The target was the molybdopterin synthase sulfur carrier subunit from Piscirickettsiaceae. Its modelled binding site was a largely hydrophobic set of strands bordered by more polar loops, and the binder was an antibody Fv.

Target sequence: MSKVTVKLFASLMQYLPINSTKHHGFDYDITKNPTVGYLIDDLKLPRNVIHIVLLNGVYLDAETRDQKVLTDGDVLGFWPPVAGG

Starting design: VH: EVQLVQSGAEVKKPGASVKVSCKASGYTFTDYWMHWVRQAPGQGLEWIGGIYPRNGQTKYRQKFQGRVTMTADTSTSTVYMELSSLRSEDTAVYYCARGHSDDDFPFPFYGMDVWGQGTLVTVSS VL: DVQVTQSPSSLSASVGDRVTITCRSSQSISIGGIFNTLSWYLHKPGKAPQLLIYEGSKRASGVPDRFSGSGSGTDFTLTISSLQPEDFATYYCMQNYNFSPTFGQGTKVEIK

Backbone model:
Amino acid sequence: MSKVTVKLFASLMQYLPINSTKHHGFDYDITKNPTVGYLIDDLKLPRNVIHIVLLNGVYLDAETRDQKVLTDGDVLGFWPPVAGG
Amino acid sequence: EVQLVQSGAEVKKPGASVKVSCKASGYTFTDYWMHWVRQAPGQGLEWIGGIYPRNGQTKYRQKFQGRVTMTADTSTSTVYMELSSLRSEDTAVYYCARGHSDDDFPFPFYGMDVWGQGTLVTVSS
Amino acid sequence: DVQVTQSPSSLSASVGDRVTITCRSSQSISIGGIFNTLSWYLHKPGKAPQLLIYEGSKRASGVPDRFSGSGSGTDFTLTISSLQPEDFATYYCMQNYNFSPTFGQGTKVEIK
Repeated sequence: MSKVTVKLFASLMQYLPINSTKHHGFDYDITKNPTVGYLIDDLKLPRNVIHIVLLNGVYLDAETRDQKVLTDGDVLGFWPPVAGG
Repeated sequence: EVQLVQSGAEVKKPGASVKVSCKASGYTFTDYWMHWVRQAPGQGLEWIGGIYPRNGQTKYRQKFQGRVTMTADTSTSTVYMELSSLRSEDTAVYYCARGHSDDDFPFPFYGMDVWGQGTLVTVSS
Repeated sequence: DVQVTQSPSSLSASVGDRVTITCRSSQSISIGGIFNTLSWYLHKPGKAPQLLIYEGSKRASGVPDRFSGSGSGTDFTLTISSLQPEDFATYYCMQNYNFSPTFGQGTKVEIK
């Protein structure tokens, strides 16, 4: 089964599946090689809250992220706006 | 306990290729990027490229694009870097270095926290 | 590509001195204005580089507290509050904004 590991941080953690077995994350089926934009919409993640998106550690610009195609073994992380640290 | 152990020194002629190995132990190999960094005599550190063993994704410094290939063997927890068309300027110590990760996620801001011992590659006529 | 430049290129100091090294990037290296992708390394001849500071200011495990990092965006500083004999080395900053790291040219710290 082709999958991507989705990680949700800070306030986005509230969107994790109840049965998640991974800290901050869960596996998402990508049999049809969806885009990041498709995944955001399918999971009903609040776009107005998503600030930082990393794919395999690489930052995805807001202008181009929706079109990025997901492949087996990818790790995708989402962060909301965060006060400075 | 976390260790990166590299293959031994190599002497090569110009135009040849070299393949350096880096065996990882003590951590989950697929959760961390592996980088290659070199230092030529009298020079600073130079990043060559990296590989994400989880899915084989690679990134290479533009100047090495076309001459470098990085691969990972998850069954042996080993990364390989092959550099072709060697020139005397490629004489350097080559390091593998683990990109730090947290919660099985590779973050770009953690730096390279564990380094191999280095492999001297000498290119001479 | 993002370039980083260190200053000074070398310095001489005595044990006990406060040492400051700066690293300036050609553009901001803070992801989302929050995550500084800057790290500092110590390198001695014949040894592998050692991570000292990550995320601009956070000390790596096992690194003595005399080492500190500060700054954000484009301007970063490594400070050694009281130089020790084992601290004579070359120091490098590295940025990793696009997951395509570049190192500064290095700062050699020599004993006076």

All structures and effects on binding reported here were computed, not measured. Residues are numbered sequentially along each chain; binder residues carry the prefix VH or VL, and unprefixed residues belong to the target.

In the starting model, CDR-H3 lay across the strand residues K7, F9, L54 and V75 to W79. CDR-H1 and CDR-H2 met the N56 loop, with CDR-H2 also reaching T5, G73 and D74. VL covered H51, I52, G57 to Y59 and V82. Each trial mutated the working design, the best obtained up to that point, and was compared with it.

Trial 1, VH P106→S, replaced a CDR-H3 proline that rested against N56. The variant came out behind in the prediction and was discarded. It could not be placed reliably on the target, so its contacts remained unknown. Because the proline ring restricts backbone rotation, serine may have loosened a useful loop conformation.

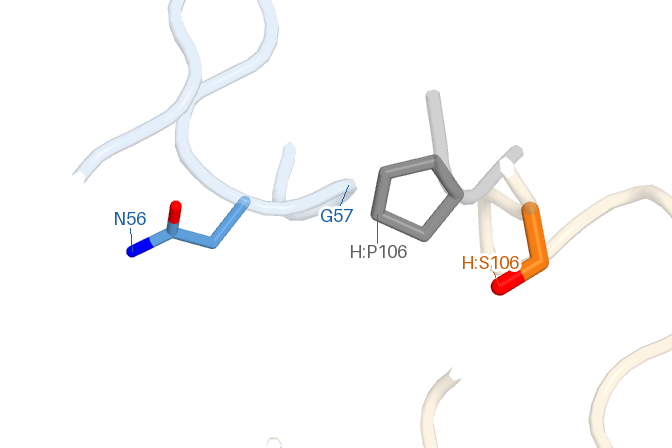
VH P106→S, overlaid on the earlier design's pose, with the old side chain in gray, the new one in orange, and target N56 and G57 in blue. Here and below, any dashes link polar atoms that lie close in one sampled model; the description keeps to bonds found in a majority of the models.

Trial 2, VH W33→I, changed the CDR-H1 tryptophan that was hydrogen-bonded to the N56 backbone. The modelled interaction got weaker, and tryptophan stayed. Isoleucine made no lasting contact, and VH N55 lost its hydrogen bond to D74, although VL I34 gained packing on I52. The smaller side chain, lacking the indole NH, probably could not hold the N56 loop.

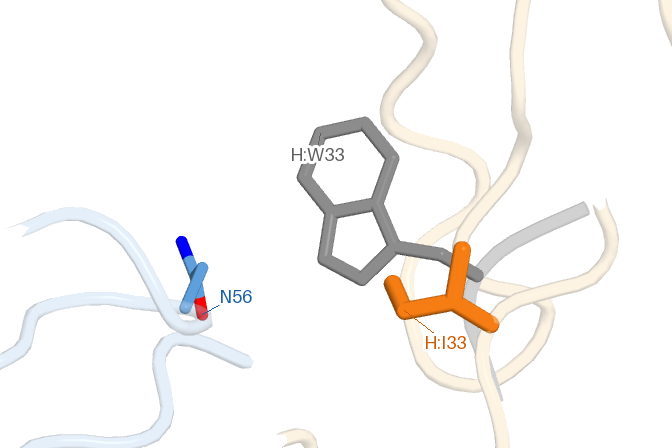
VH W33→I beside target N56.

In trial 3, VH D103→G removed a CDR-H3 side chain at a position that touched H23 and bonded to K7 through its backbone. Predicted binding was essentially unchanged, and aspartate was retained. Glycine kept neither contact, suggesting that they contributed little overall.

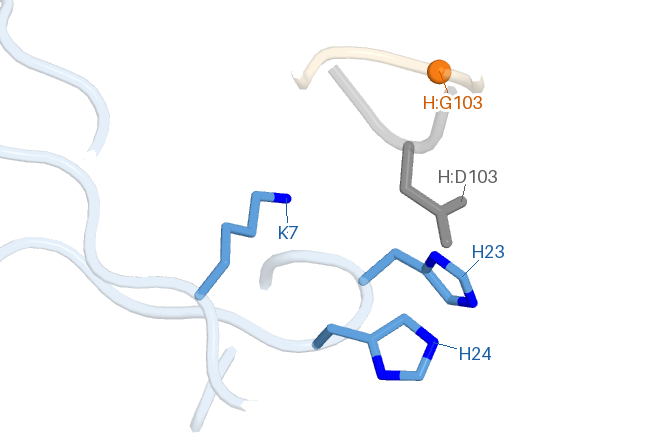
VH D103→G with target K7, H23 and H24.

Trial 4, VH Y52→F, took the hydroxyl off a CDR-H2 ring lying against N56 and V75. This gave a predicted gain and became the working design. Phenylalanine preserved the same packing. The hydroxyl had no evident hydrogen-bond partner on the target, so its removal may have spared the cost of stripping water from a polar group.

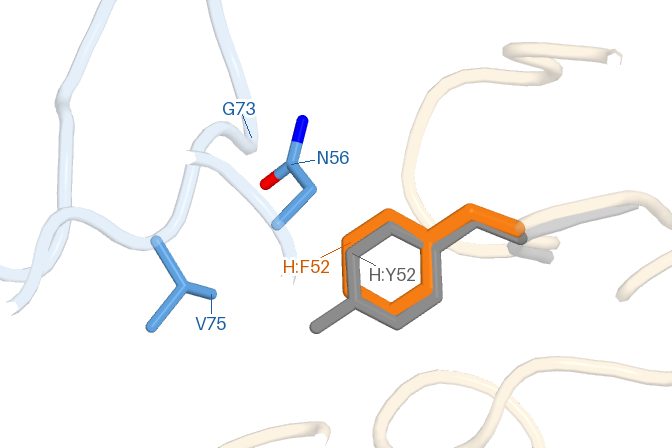
VH Y52→F near target N56, G73 and V75.

Trial 5 introduced VL I34→T in CDR-L1, where isoleucine then contacted I52. A predicted loss followed, and the mutation was dropped. Threonine only grazed V82 and was probably too short to reach well into this hydrophobic patch.

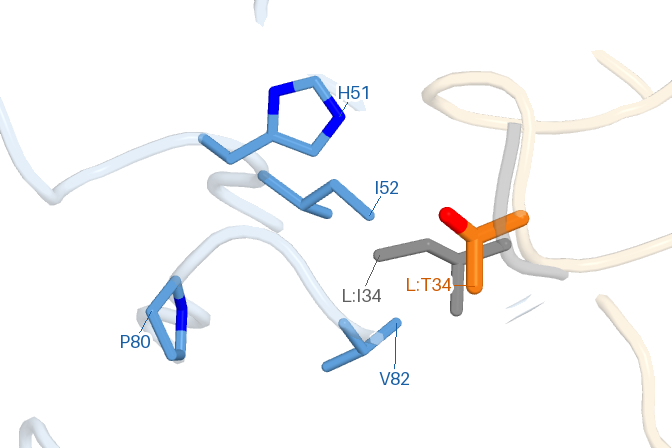
VL I34→T with target H51, I52, P80 and V82.

Trial 6, VL F99→M, exchanged a CDR-L3 ring that leaned on V58. The modelled interaction got stronger, and methionine was carried forward. It lay against G57, while VL I31 gained contact with L54 and VH P108 left G57. A flexible nonpolar chain may have fitted this loop better than a rigid ring, allowing nearby residues to settle.

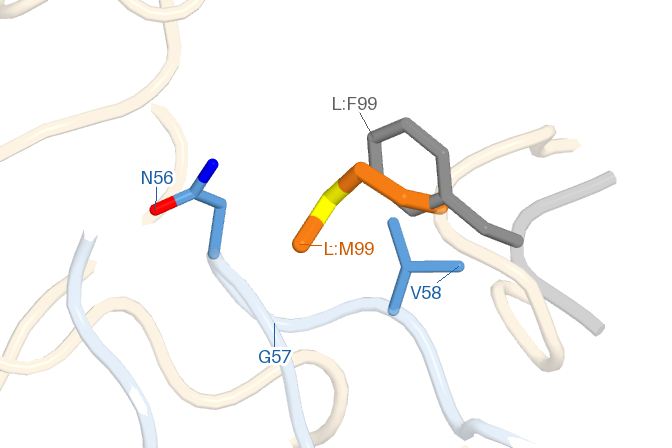
VL F99→M beside target N56, G57 and V58.

Trial 7, VH P106→Y, put a large aromatic residue in place of the proline contacting N56 and V75. It fell behind in the prediction and was rejected. Tyrosine reached F9, V75 and W79, and VL N98 bonded to the Y59 backbone. However, VH D103 lost K7 and H23, and VH F105 lost L54. As with serine, altered loop geometry was a plausible cause, and the added contacts did not compensate.

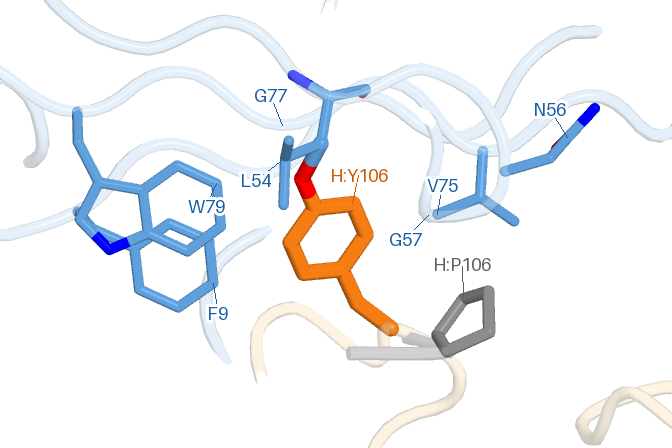
VH P106→Y among target residues including F9, N56, V75 and W79.

Trial 8, VL G56→A, added a methyl group at a CDR-L2 position with no persistent target contact. The prediction stayed about level, so glycine remained. Alanine likewise stayed off the target. VH R54 recovered a hydrogen bond to T5 seen in the starting model, without evident benefit.

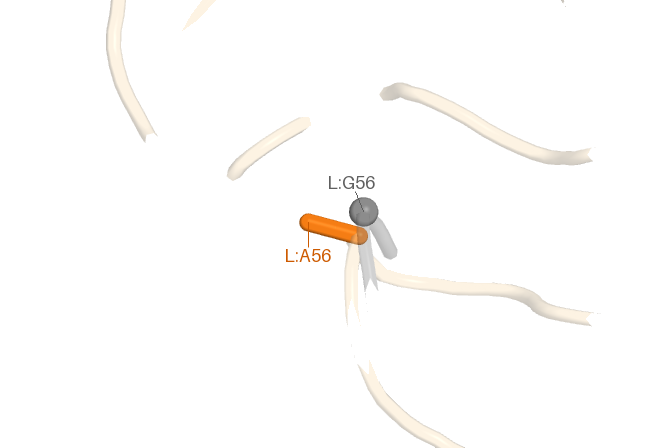
VL G56→A, with no target residue near enough to be drawn.

In trial 9, VH D104→R reversed the charge of a CDR-H3 residue that formed a salt bridge with K7. Predicted binding hardly moved, and the mutation was not adopted. Arginine merely brushed K7 and V75, while VH P108 regained G57. The salt bridge apparently added little, as is common when water competes for charged groups.

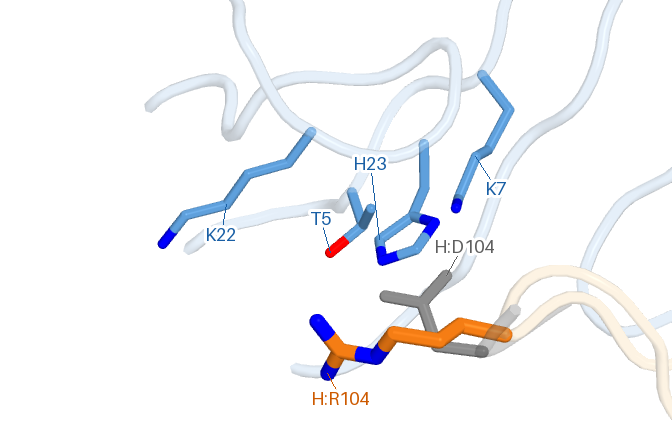
VH D104→R with target T5, K7, K22 and H23.

Trial 10, VH H100→R, altered a CDR-H3 histidine that did not consistently touch the target. The variant came out ahead in the prediction and became the working design. Arginine made no stable contact either, but VH R54 regained hydrogen bonds to T5 and the G73 backbone. An indirect effect on loop position or electrostatics was possible, although the contacts did not establish a cause.

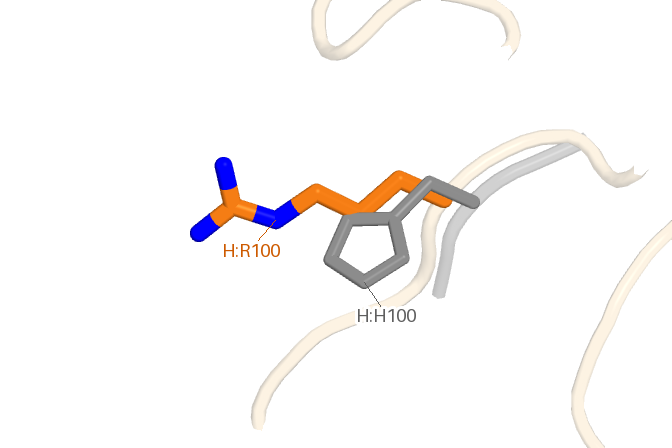
VH H100→R, with no target residue within drawing distance.

Trial 11, VH P106→G, swapped the proline resting on N56 for the most flexible residue. The predicted loss was large, and proline was kept. Glycine only skimmed F9 and W79; VH D103 lost K7 and H24, and VH R54 lost its bond to G73. In exchange, VH Y110 bonded to the G57 backbone, and VL N98 and VL M99 touched V58. Taken with serine and tyrosine, this result suggested that proline's backbone restraint organized CDR-H3.

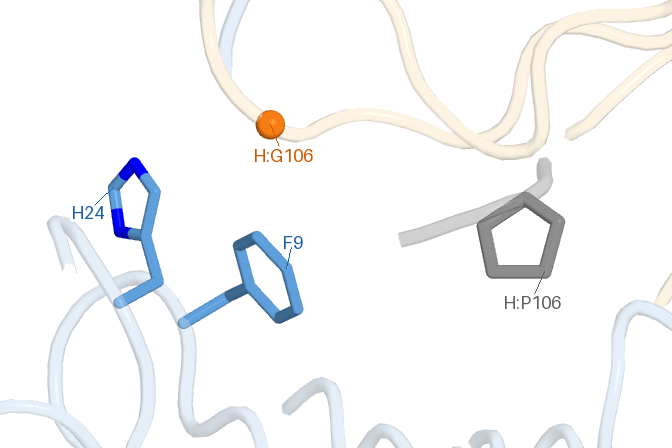
VH P106→G near target F9 and H24, with the earlier binder overlaid on the new pose.

Trial 12, VH D103→I, replaced the aspartate that then touched H24 and bonded to K7 through its backbone. The modelled interaction got much weaker, and the variant was set aside. Isoleucine pressed against F9, H23 and H24, but the K7 bond disappeared, as did the bonds from VH R54 to T5 and G73. Since glycine had been tolerated, the likelier problem was a bulky, β-branched hydrophobic residue shifting the loop, rather than the missing charge.

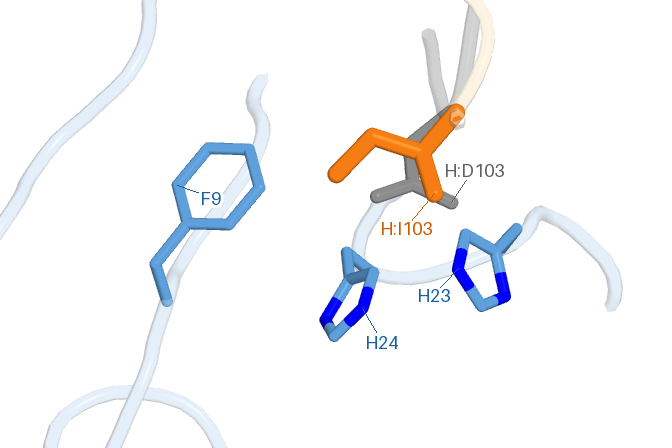
VH D103→I beside target F9, H23 and H24.

Trial 13, VL I34→Q, placed a longer polar side chain where isoleucine then touched V82. The two designs were about even in the prediction, and isoleucine stayed. Glutamine contacted I52 and V82 and hydrogen-bonded to the V82 backbone. Its reach, which threonine lacked, and the new bond may have offset its lower hydrophobicity.

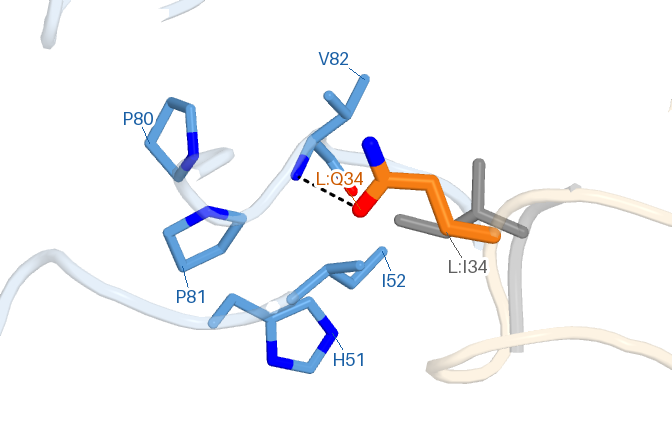
VL I34→Q with target H51, I52, P80, P81 and V82.

Trial 14, VH F107→W, enlarged a CDR-H3 ring nestled against F9 and W79. There was no appreciable predicted change, so phenylalanine remained. Tryptophan kept both aromatic partners and also reached L54. The patch seemed to accept a larger ring without rewarding it.

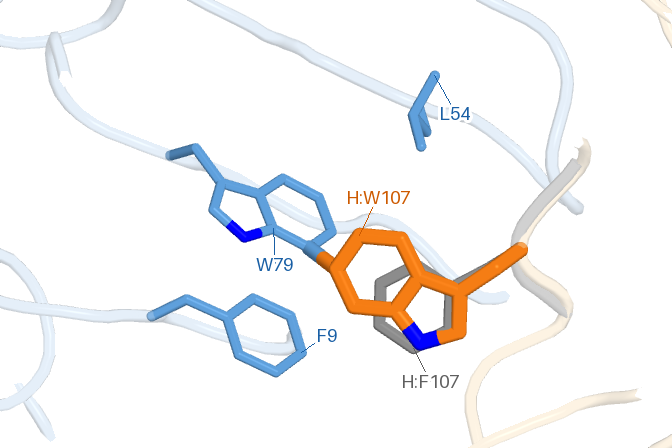
VH F107→W against target F9, L54 and W79.

In trial 15, VL K58→Q neutralized a CDR-L2 lysine that had no regular partner on the target. The modelled interaction was much the same, and the working design stood. Glutamine found no partner either, consistent with a position outside the interface.

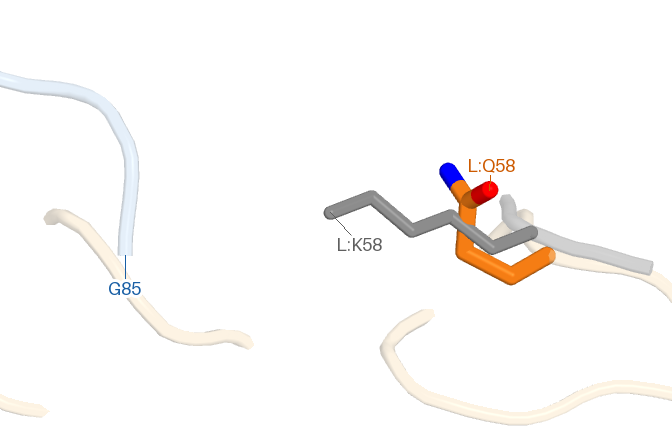
VL K58→Q with target G85.

Trial 16, VL M99→S, shortened the methionine lying on G57. This came out behind in the prediction, and methionine was retained. Serine touched V58 instead, while VH R54 lost its bonds to T5 and G73 and VH D103 left H24. A small polar residue probably filled the space poorly, letting the Fv shift.

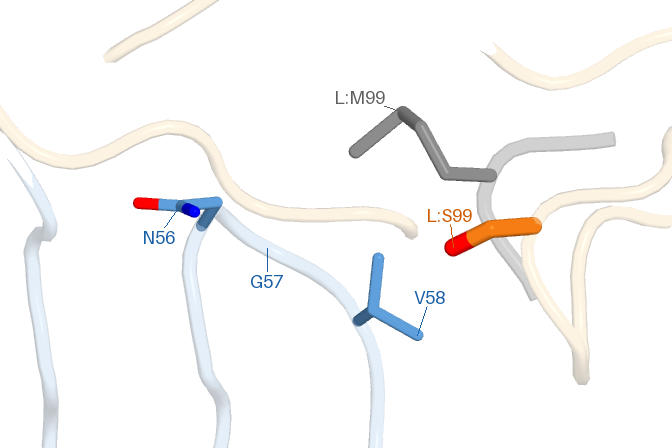
VL M99→S near target N56, G57 and V58.

Trial 17, VH F105→V, cut back the CDR-H3 residue that spanned K7, L54, V75, L76, G77 and W79. The result was a predicted loss, and phenylalanine stayed. Valine held only K7 and V75. VH F107 traded F9 for L54, and VH R54 lost its bond to G73. Valine was probably too small to cover the flat surface over G77, where the absence of a side chain leaves room for a ring.

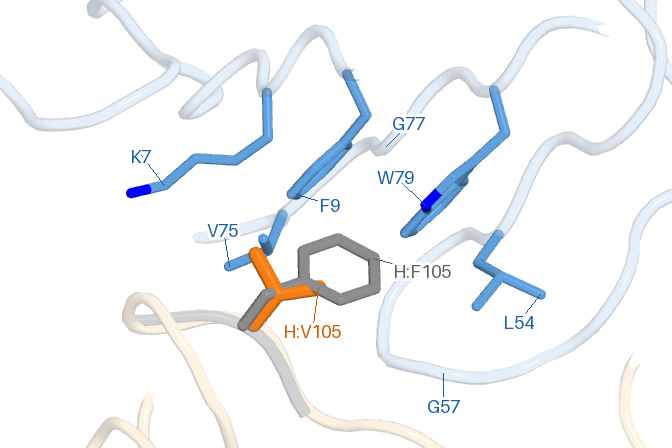
VH F105→V among target residues including K7, L54, V75, G77 and W79.

The best design overall was VH Y52→F + VH H100→R + VL F99→M. It came out far ahead of the starting design in the prediction, and its interface was modelled with moderate confidence.

Final design: VH: EVQLVQSGAEVKKPGASVKVSCKASGYTFTDYWMHWVRQAPGQGLEWIGGIFPRNGQTKYRQKFQGRVTMTADTSTSTVYMELSSLRSEDTAVYYCARGRSDDDFPFPFYGMDVWGQGTLVTVSS VL: DVQVTQSPSSLSASVGDRVTITCRSSQSISIGGIFNTLSWYLHKPGKAPQLLIYEGSKRASGVPDRFSGSGSGTDFTLTISSLQPEDFATYYCMQNYNMSPTFGQGTKVEIK

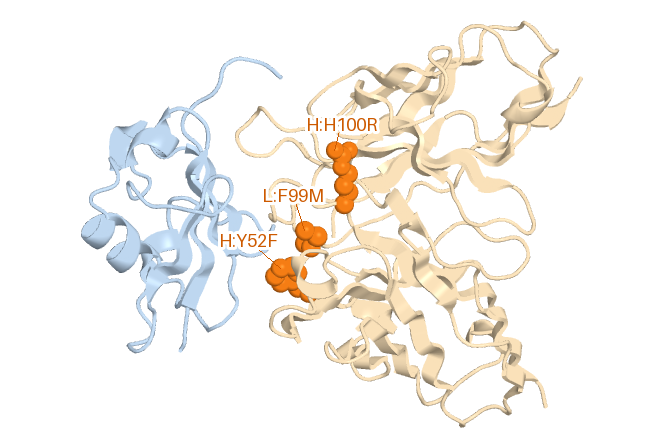
The final complex, with the target in pale blue, the binder in pale orange, and side chains differing from the start as orange spheres.

The predictions favored a binder that laid aromatic rings on the target's strands from a proline-constrained CDR-H3. That meant phenylalanine at VH 105 over G77 and its neighbors, proline at VH 106, and phenylalanine or tryptophan at VH 107 against F9 and W79. Around the N56 to V58 loop, they preferred a hydrogen-bonding tryptophan at VH 33, a ring without a hydroxyl at VH 52, and flexible, nonpolar methionine at VL 99. VL 34 appeared to need the reach of isoleucine or glutamine toward I52 and V82, and arginine was favored at VH 100 despite lacking a direct contact. Hydrogen bonds from VH R54, VH N55, VH Q57 and VL G32, and packing by VL I31 and VL F35, also supported the modelled interface, but these positions were not varied.

The predictions disfavored replacing VH P106, especially with glycine, placing bulky isoleucine at VH 103, and putting undersized side chains at VH 33, VH 105, VL 34 or VL 99. Charge changes at VH 104 and VL 58 made little computed difference, and extra hydrophobic contacts brought no predicted benefit when they came at the expense of the existing fit.